Designing a minibinder for a Lactobacillaceae GNAT family acetyltransferase

The target is a GNAT family acetyltransferase from Lactobacillaceae: MTVTIRPLQETDIPPLWQIAYGQAHEEWQNWNGPYFHDKPMTEEEMRAWAGDHFKNGIFVNGQPVGAVFAYYEDGQMKRWLDIGIVIYADDEWGQGIGTTALRLWLTKVFSMTDLPHIGLTTWSGNQRMMRSAEKLGMQKEAQVRQVRYWQNRYWDSVKYGILREEWEHQQ

The starting binder is: DLTLEEFYRAVGRARRFLRRKNGGPNAPPEAFAQDNERVEMYRSRMDRAADAGDTEALQRAQRDFRDFLRDRYGLTRN

Predicted complex (target, then binder):
């Protein structure tokens, strides 16, 4: 099994969209729970979203299964960058694929900026993401209690981060 | 001759090295902006070459990056 990341091309969008929204796929939506309050993307919206250099597709044996992305927590200040991931495909390979894709993405993102810190925000119901962040050597830096709402209850926002020197030392 | 992942790691290390050389780990980006822009030029060339599947362009960008680090900072491979 070979996991790779690269920028999404136009030919990747139809199969990726079909995996994400072409049938009922509750599993990946539940892992993004509190963040899934936005409407699902249309295929054209996914194409527009994918045209950003802070977006890469995740490929397993050459097939698109999800995406990695980055965004500035501080907006126009551009000093504080978080990464994220979504895996739309069958959950049987999600945790191992997710950690591998995030490792590749962290390495690429640290090459794309000179920032000293890259973060990752998740929620207390997403044990897979929290375990992946820990496997990558990221530190839990904050837990903001009961600010995420999903399934008629409140959950915590959980933030992980890693410093450039820490990442390079364990590589 | 580096994989794309190995190249990205090398660029990340170069950015840290430049910062340390030009004022320490907390040096502002302005302290090494010209060298940092040179590093970004090589990263961007490599990224475009990889996206295009252009192996010769990729290898040339890798060699030019290595030569830049050696020539500018005396960095060599062991």
């Amino acid at each position: 099994m070979t996991v790779t990341i690269r920028p999404l091309q136009e030919t990747d969008i139809p199969p990726l969209w079909q995996i994400a929204y072409g049938q009922a796929h509750e599993e990946w939506q539940n892992w993004n729970g509190p963040y899934f309050h936005d409407k699902p993307m249309t295929e054209e919206e996914m194409r527009a979203w994918a045209g950003d250099h802070f977006k890469n597709g995740i490929f397993v044996n050459g097939q698109p299964v999800g995406a990695v992305f980055a965004y500035y927590e501080d907006g126009q200040m551009k000093r504080w960058l978080d990464i994220g991931i979504v895996i739309y495909a069958d959950d049987e390979w999600g945790q191992g694929i997710g950690t591998t894709a995030l490792r590749l993405w962290l390495t690429k993102v640290f090459s794309m900026t000179d920032l000293p810190h890259i973060g990752l925000t998740t929620w207390s119901g997403n044990q897979r993401m929290m375990r992946s962040a820990e496997k990558l050597g990221m530190q839990k830096e904050a837990q903001v209690r009961q600010v995420r709402y999903w399934q008629n209850r409140y959950w915590d926002s959980v933030k992980y981060g890693i410093l450039r020197e820490e990442w390079e030392h364990q590589q | 001759d580096l994989t794309l992942e190995e190249f990205y790691r090398a660029v990340g290390r170069a950015r840290r090295f430049l910062r340390r050389k030009n004022g320490g780990p907390n040096a502002p980006p302005e302290a090494f902006a010209q060298d940092n822009e040179r590093v970004e030029m090589y990263r961007s060339r490599m990224d475009r070459a990889a996206d295009a599947g252009d192996t010769e362009a990729l290898q040339r960008a890798q060699r030019d990056f290595r030569d830049f680090l050696r020539d500018r900072y005396g960095l060599t491979r062991n």

Every structure and binding outcome here is a computer prediction rather than a measurement.

1. Does E40D improve predicted binding? No, it weakens it. Glu40, in the binder's second helix, only grazes the target's Met112, and with aspartate the binder cannot be placed reliably. Aspartate keeps the charge but shortens the reach, which may matter, though so faint a contact hardly explains the loss.

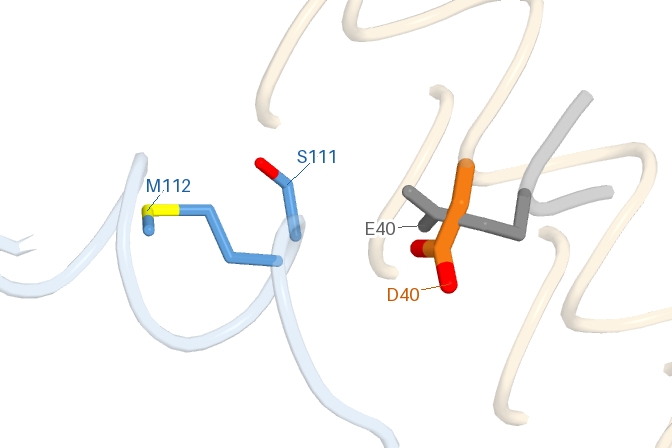
E40D near the target's Ser111 and Met112, with the old side chain gray, the new one orange and target residues blue. Only one of the repeated predictions is pictured each time, with dashes for its possible hydrogen bonds; the text goes by what most predictions agree on, which may be fewer bonds.

2. If only gains in predicted binding count, does Y8T/D47E qualify? It does not; binding goes down. Tyr8, in the first helix, lies against the target's Thr107, Lys108 and Ser111, while Asp47, in the second, forms a salt bridge with Lys108. The variant has no dependable pose. Threonine probably covers too little of the target's helix, but the longer acid at 47 could also contribute.

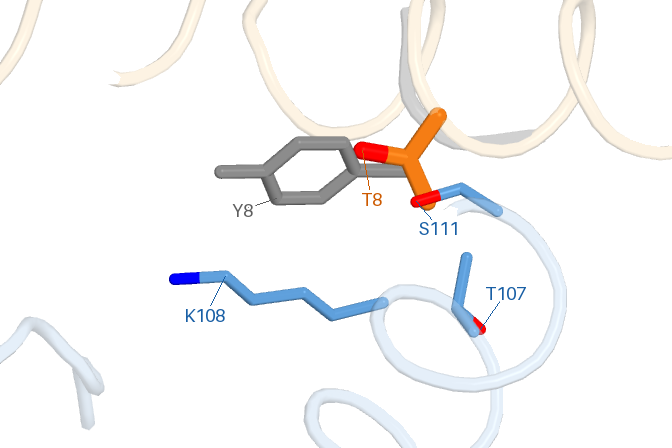
Y8T, overlaid on the earlier pose, with the target's Thr107, Lys108 and Ser111.

3. Would one expect R9A/R19A to bind less well than the starting design? Yes, weaker binding is expected. In the first helix, Arg9 touches the target's Thr107 and Gln171, and Arg19 holds Asp114 by a salt bridge and a backbone hydrogen bond. With alanines, the docking becomes uncertain. Losing these contacts seems to outweigh any relief from moving Arg9's charge away from the target's Arg103.

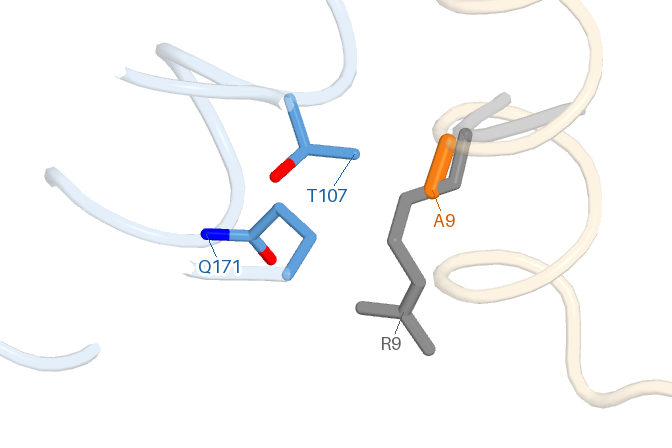
R9A beside the target's Thr107 and Gln171.

4. Is R15W likely to gain or lose affinity? It is likely to lose it. Arg15, in the first helix, hydrogen-bonds to the backbone of the target's Ser111 and Thr113, where a helix gives way to a loop. Tryptophan leaves no convincing pose. Exposed backbone oxygens suit a flexible, positive donor, and a rigid ring presumably cannot reach them in the same way.

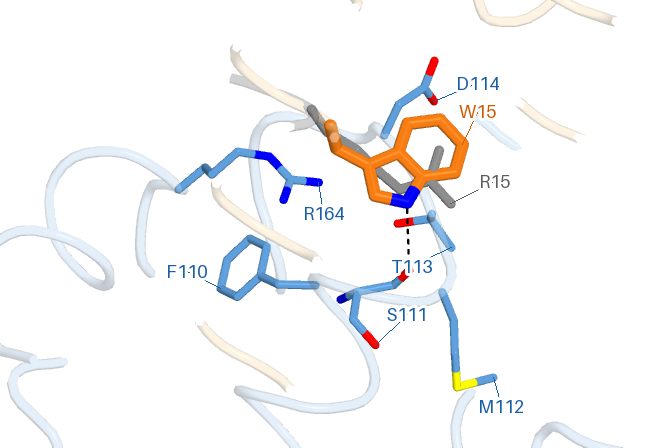
R15W among the target's Phe110, Ser111, Met112, Thr113, Asp114 and Arg164.

5. Does N26P improve modelled binding? Yes. Asn26, in the loop after the binder's first helix, has no lasting target contact, and proline only brushes the target's Asp114. The pose shifts, however. Binder Leu4 meets Leu104, Glu5 trades its salt bridge with Arg103 for packing, and Arg9 leaves Arg103 and Thr107 while gaining a hydrogen bond to Gln171. Proline may help by stiffening the loop. This becomes the best design so far.

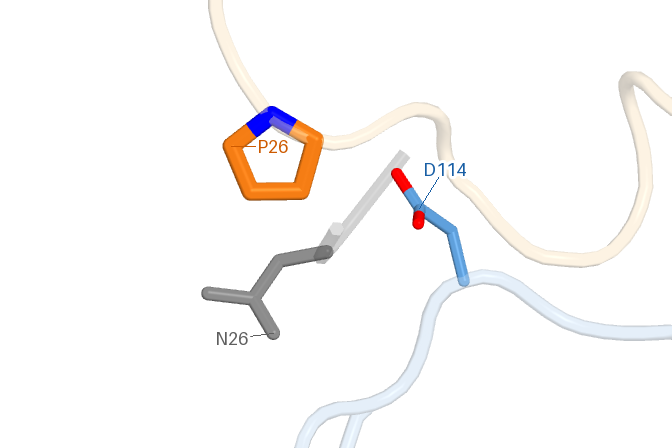
N26P near the target's Asp114, with the old binder overlaid on the new pose.

6. Does E5H/R9Y earn a place by raising predicted binding? No, binding falls. Glu5, early in the first helix, rests on the target's Arg103, Leu104 and Thr107, and Arg9 bonds to Gln171. With rings at both positions, no trustworthy pose emerges. They may fit less easily than flexible chains, and histidine gives up a negative charge near Arg103.

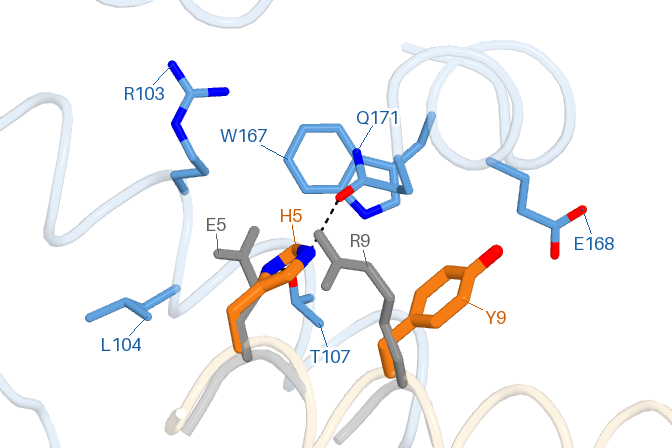
E5H/R9Y with the target's Arg103, Leu104, Thr107, Trp167, Glu168 and Gln171.

7. Should we anticipate weaker binding from L4V/R15D than from the best design so far? Yes, much weaker. Leu4, in the first helix, contacts the target's Ile5 and Leu104, and Arg15 bonds to Ser111's backbone. The variant cannot be docked with confidence. Valine has less reach, and aspartate cannot donate that bond and may be repelled by the target's Asp114.

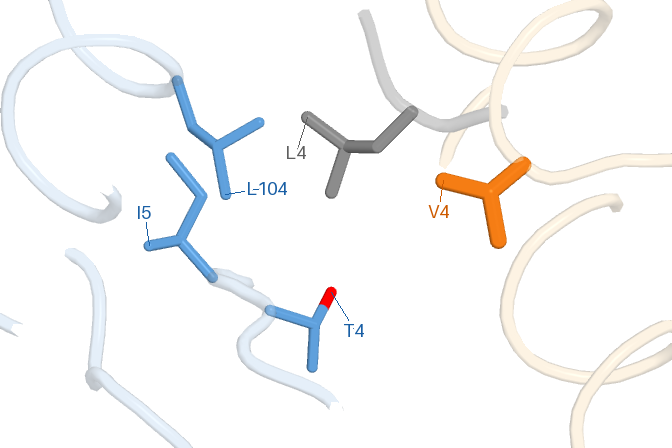
L4V, overlaid on the earlier pose, with the target's Thr4, Ile5 and Leu104.

8. Is R9L likely to raise or lower affinity? Probably neither; predicted affinity holds. Leucine gives up Arg9's hydrogen bond to the target's Gln171 but nestles against Thr107, Trp167 and Gln171. Nonpolar contact apparently compensates, suggesting that this position needs no charge. The swap is not kept.

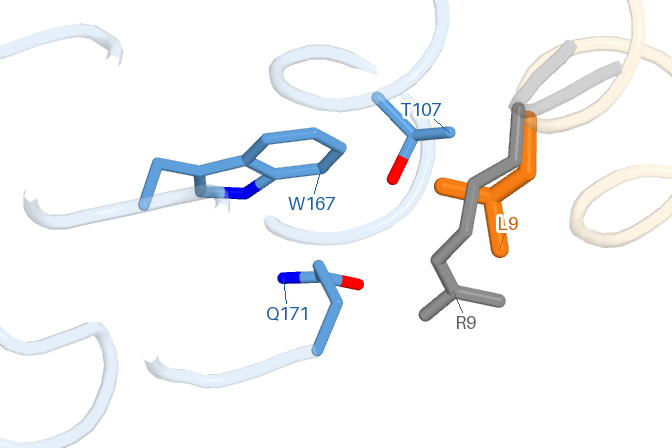
R9L beside the target's Thr107, Trp167 and Gln171.

9. Does E5K/R15L strengthen predicted binding? No, it weakens it greatly, and the binder's placement becomes unclear. Lysine brings a positive charge to where Glu5 lay against the target's Arg103, while leucine cannot replace Arg15's hydrogen bond to Ser111. Either could account for the drop.

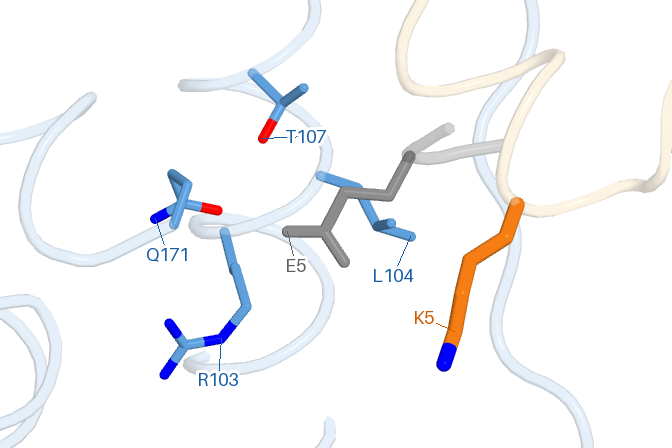
E5K, overlaid on the earlier pose, with the target's Arg103, Leu104, Thr107 and Gln171.

10. With room only for predicted improvements, does L4I/R15Y make the cut? No, binding drops sharply, with no reliable pose. Isoleucine changes the shape that Leu4 presents to the target's Ile5 and Leu104, and tyrosine removes the arginine facing Ser111. Since replacing Arg15 alone was already costly, position 15 is the likelier cause, though isoleucine is not cleared.

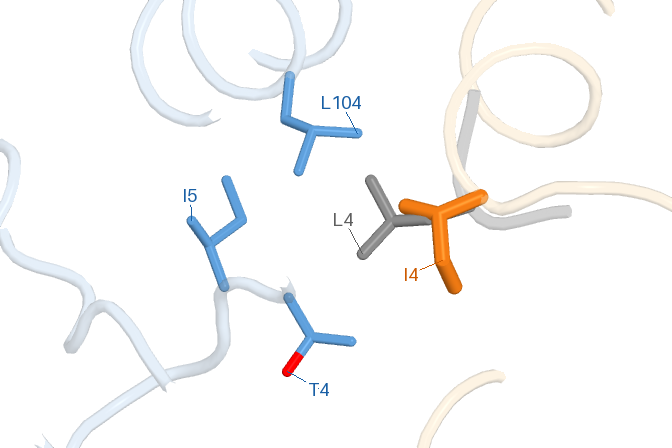
L4I beside the target's Thr4, Ile5 and Leu104.

11. Would one expect E5D/Y8E to bind less well than the best design so far? Yes, far less well. Tyr8 spreads over the target's Thr107, Lys108, Ser111 and Met112 and hydrogen-bonds to Lys108, while Glu5 reaches Arg103, Leu104 and Thr107. The variant finds no settled position. Glutamate could pair with Lys108 but probably cannot replace a broad ring, and aspartate at 5 may fall short.

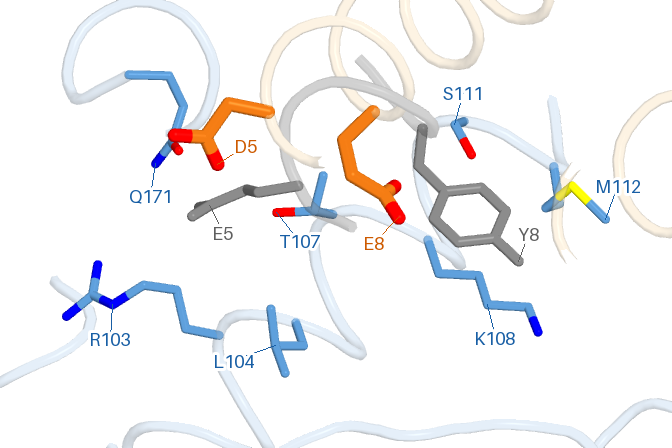
E5D/Y8E, overlaid on the earlier pose, with target residues including Arg103, Thr107, Lys108 and Ser111.

12. Is L4Q/G12I likely to gain or lose affinity? It is likely to gain a great deal. Gly12, in the first helix, scarcely reaches the target's Ser111, whereas isoleucine fits against Thr107, Phe110, Ser111 and Glu168, apparently filling a gap. Gln4 gives up leucine's contact with Leu104 but touches the target's Thr4 and hydrogen-bonds to the backbone of Ile5, on a strand. Binder Arg9 also gains Trp167, and Arg15 bonds to Met112's backbone. Neither swap is tested alone, so the credit cannot be divided. Both carry forward.

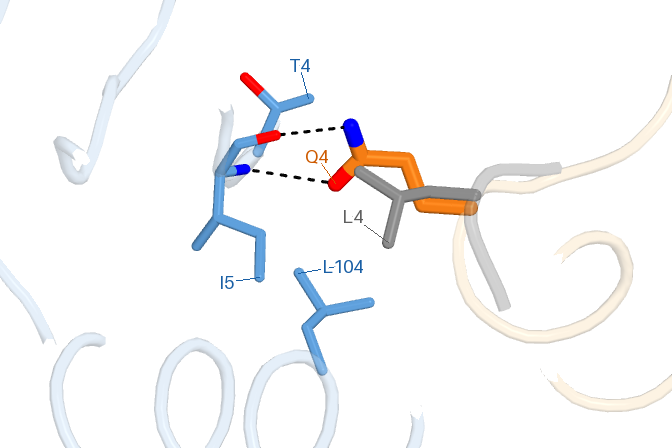
L4Q beside the target's Thr4, Ile5 and Leu104.

13. Does R16K/D47I improve computed binding? No, it makes it worse. Lysine preserves the salt bridge from position 16, in the first helix, to the target's Glu168. Position 47 by now makes no consistent contact as either residue. Elsewhere, binder Gln4 slips from Thr4 to Leu104, and Arg15 loses its bond to Met112. These small changes do not clearly explain the decline.

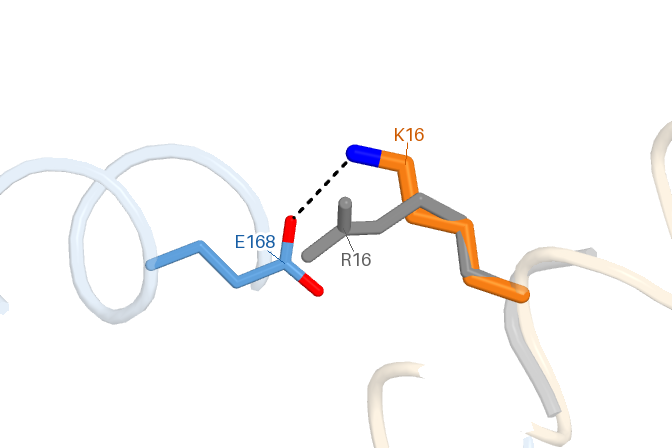
R16K facing the target's Glu168.

14. If a variant must raise predicted binding to stay, does E56A/Y73F qualify? It does; binding goes up, and both swaps are kept. The positions lie in the binder's third helix, with no steady hold on the target before or after, and Arg15 even loses its bond to the target's Met112. The contacts do not explain the gain. Alanine favors helices and phenylalanine is more hydrophobic than tyrosine, so a steadier binder fold is one possibility.

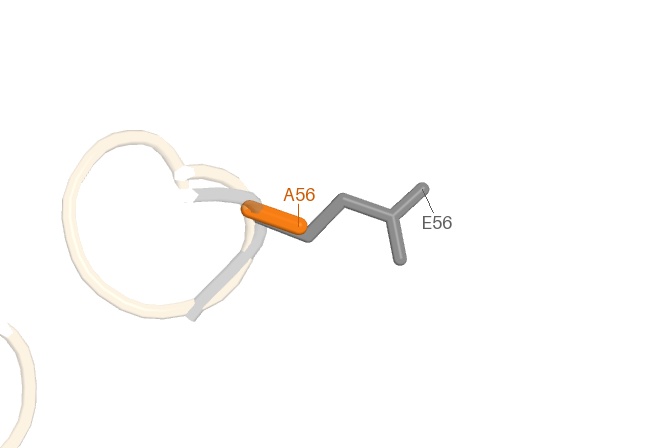
E56A, with no target residue close enough to draw.

15. Should P26D/L75I be expected to bind more weakly than the best design so far? Yes, far more weakly. Pro26 now rests on the target's Asp114, and its backbone hydrogen-bonds to Arg79. Aspartate keeps neither contact. Position 75, in the binder's tail, stays clear of the target as either residue. The pose shifts, and binder Arg19 exchanges its salt bridge with Asp114 for one with Glu168. A looser loop and repulsion from Asp114 are plausible causes, though L75I may contribute.

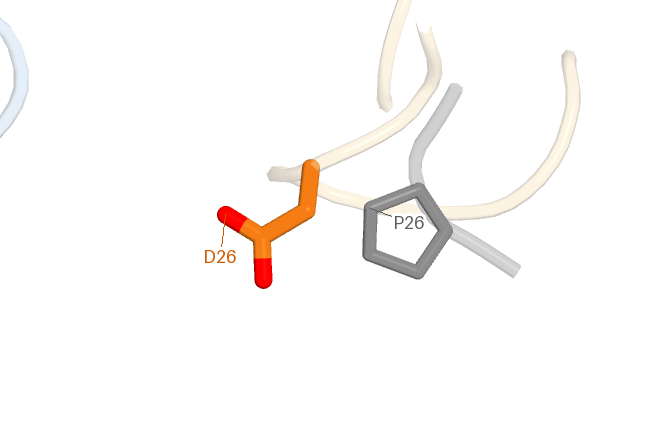
P26D, with the old binder overlaid on the new pose and no target residue close enough to draw.

The best design overall comes from trial 14 and carries L4Q/G12I/N26P/E56A/Y73F. It has a confidently modelled interface and is predicted to bind far better than the start.

Its sequence is: DLTQEEFYRAVIRARRFLRRKNGGPPAPPEAFAQDNERVEMYRSRMDRAADAGDTAALQRAQRDFRDFLRDRFGLTRN

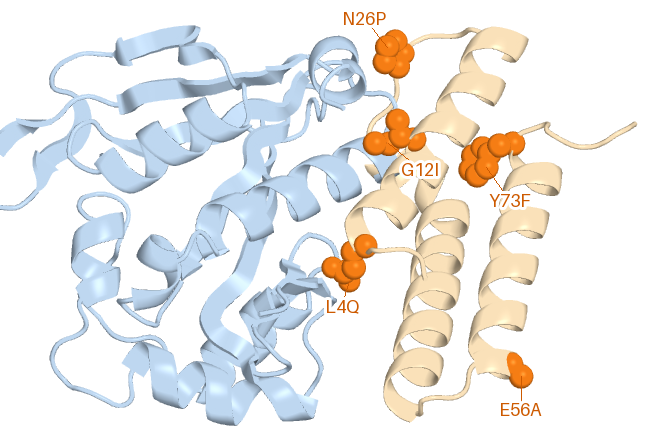
The whole final complex, with the target pale blue, the binder pale orange and side chains that differ from the start as orange spheres.

What does this target want from a binder? The predictions favor a first helix lying along the target's Arg103 to Ser111 stretch, with a broad aromatic at 8, a bulky nonpolar residue at 12 and glutamate at 5. Glutamine at 4 bonds to the target's Ile5 backbone, although its benefit is seen only together with Ile12. Position 9 accepts arginine or leucine near the target's Trp167. Binder arginines at 15, 16 and 19 answer Ser111's backbone, Glu168 and Asp114, respectively.

Beyond that helix, the predictions favor proline at 26 and glutamate at 40, which ends up paired with the target's Lys108. Binder Pro28, Pro29, Glu30 and Phe32 extend the interface over the target's Tyr72, Phe54 and Thr113, but their alternatives are untested. Ala56 and Phe73 help as a pair from outside the interface.

The predictions argue against replacing Arg15 or shortening Glu40. On the less certain evidence of paired swaps, they also discourage losing the ring at 8, stripping the charge from 19, placing a positive charge at 5 or putting an acid at 26.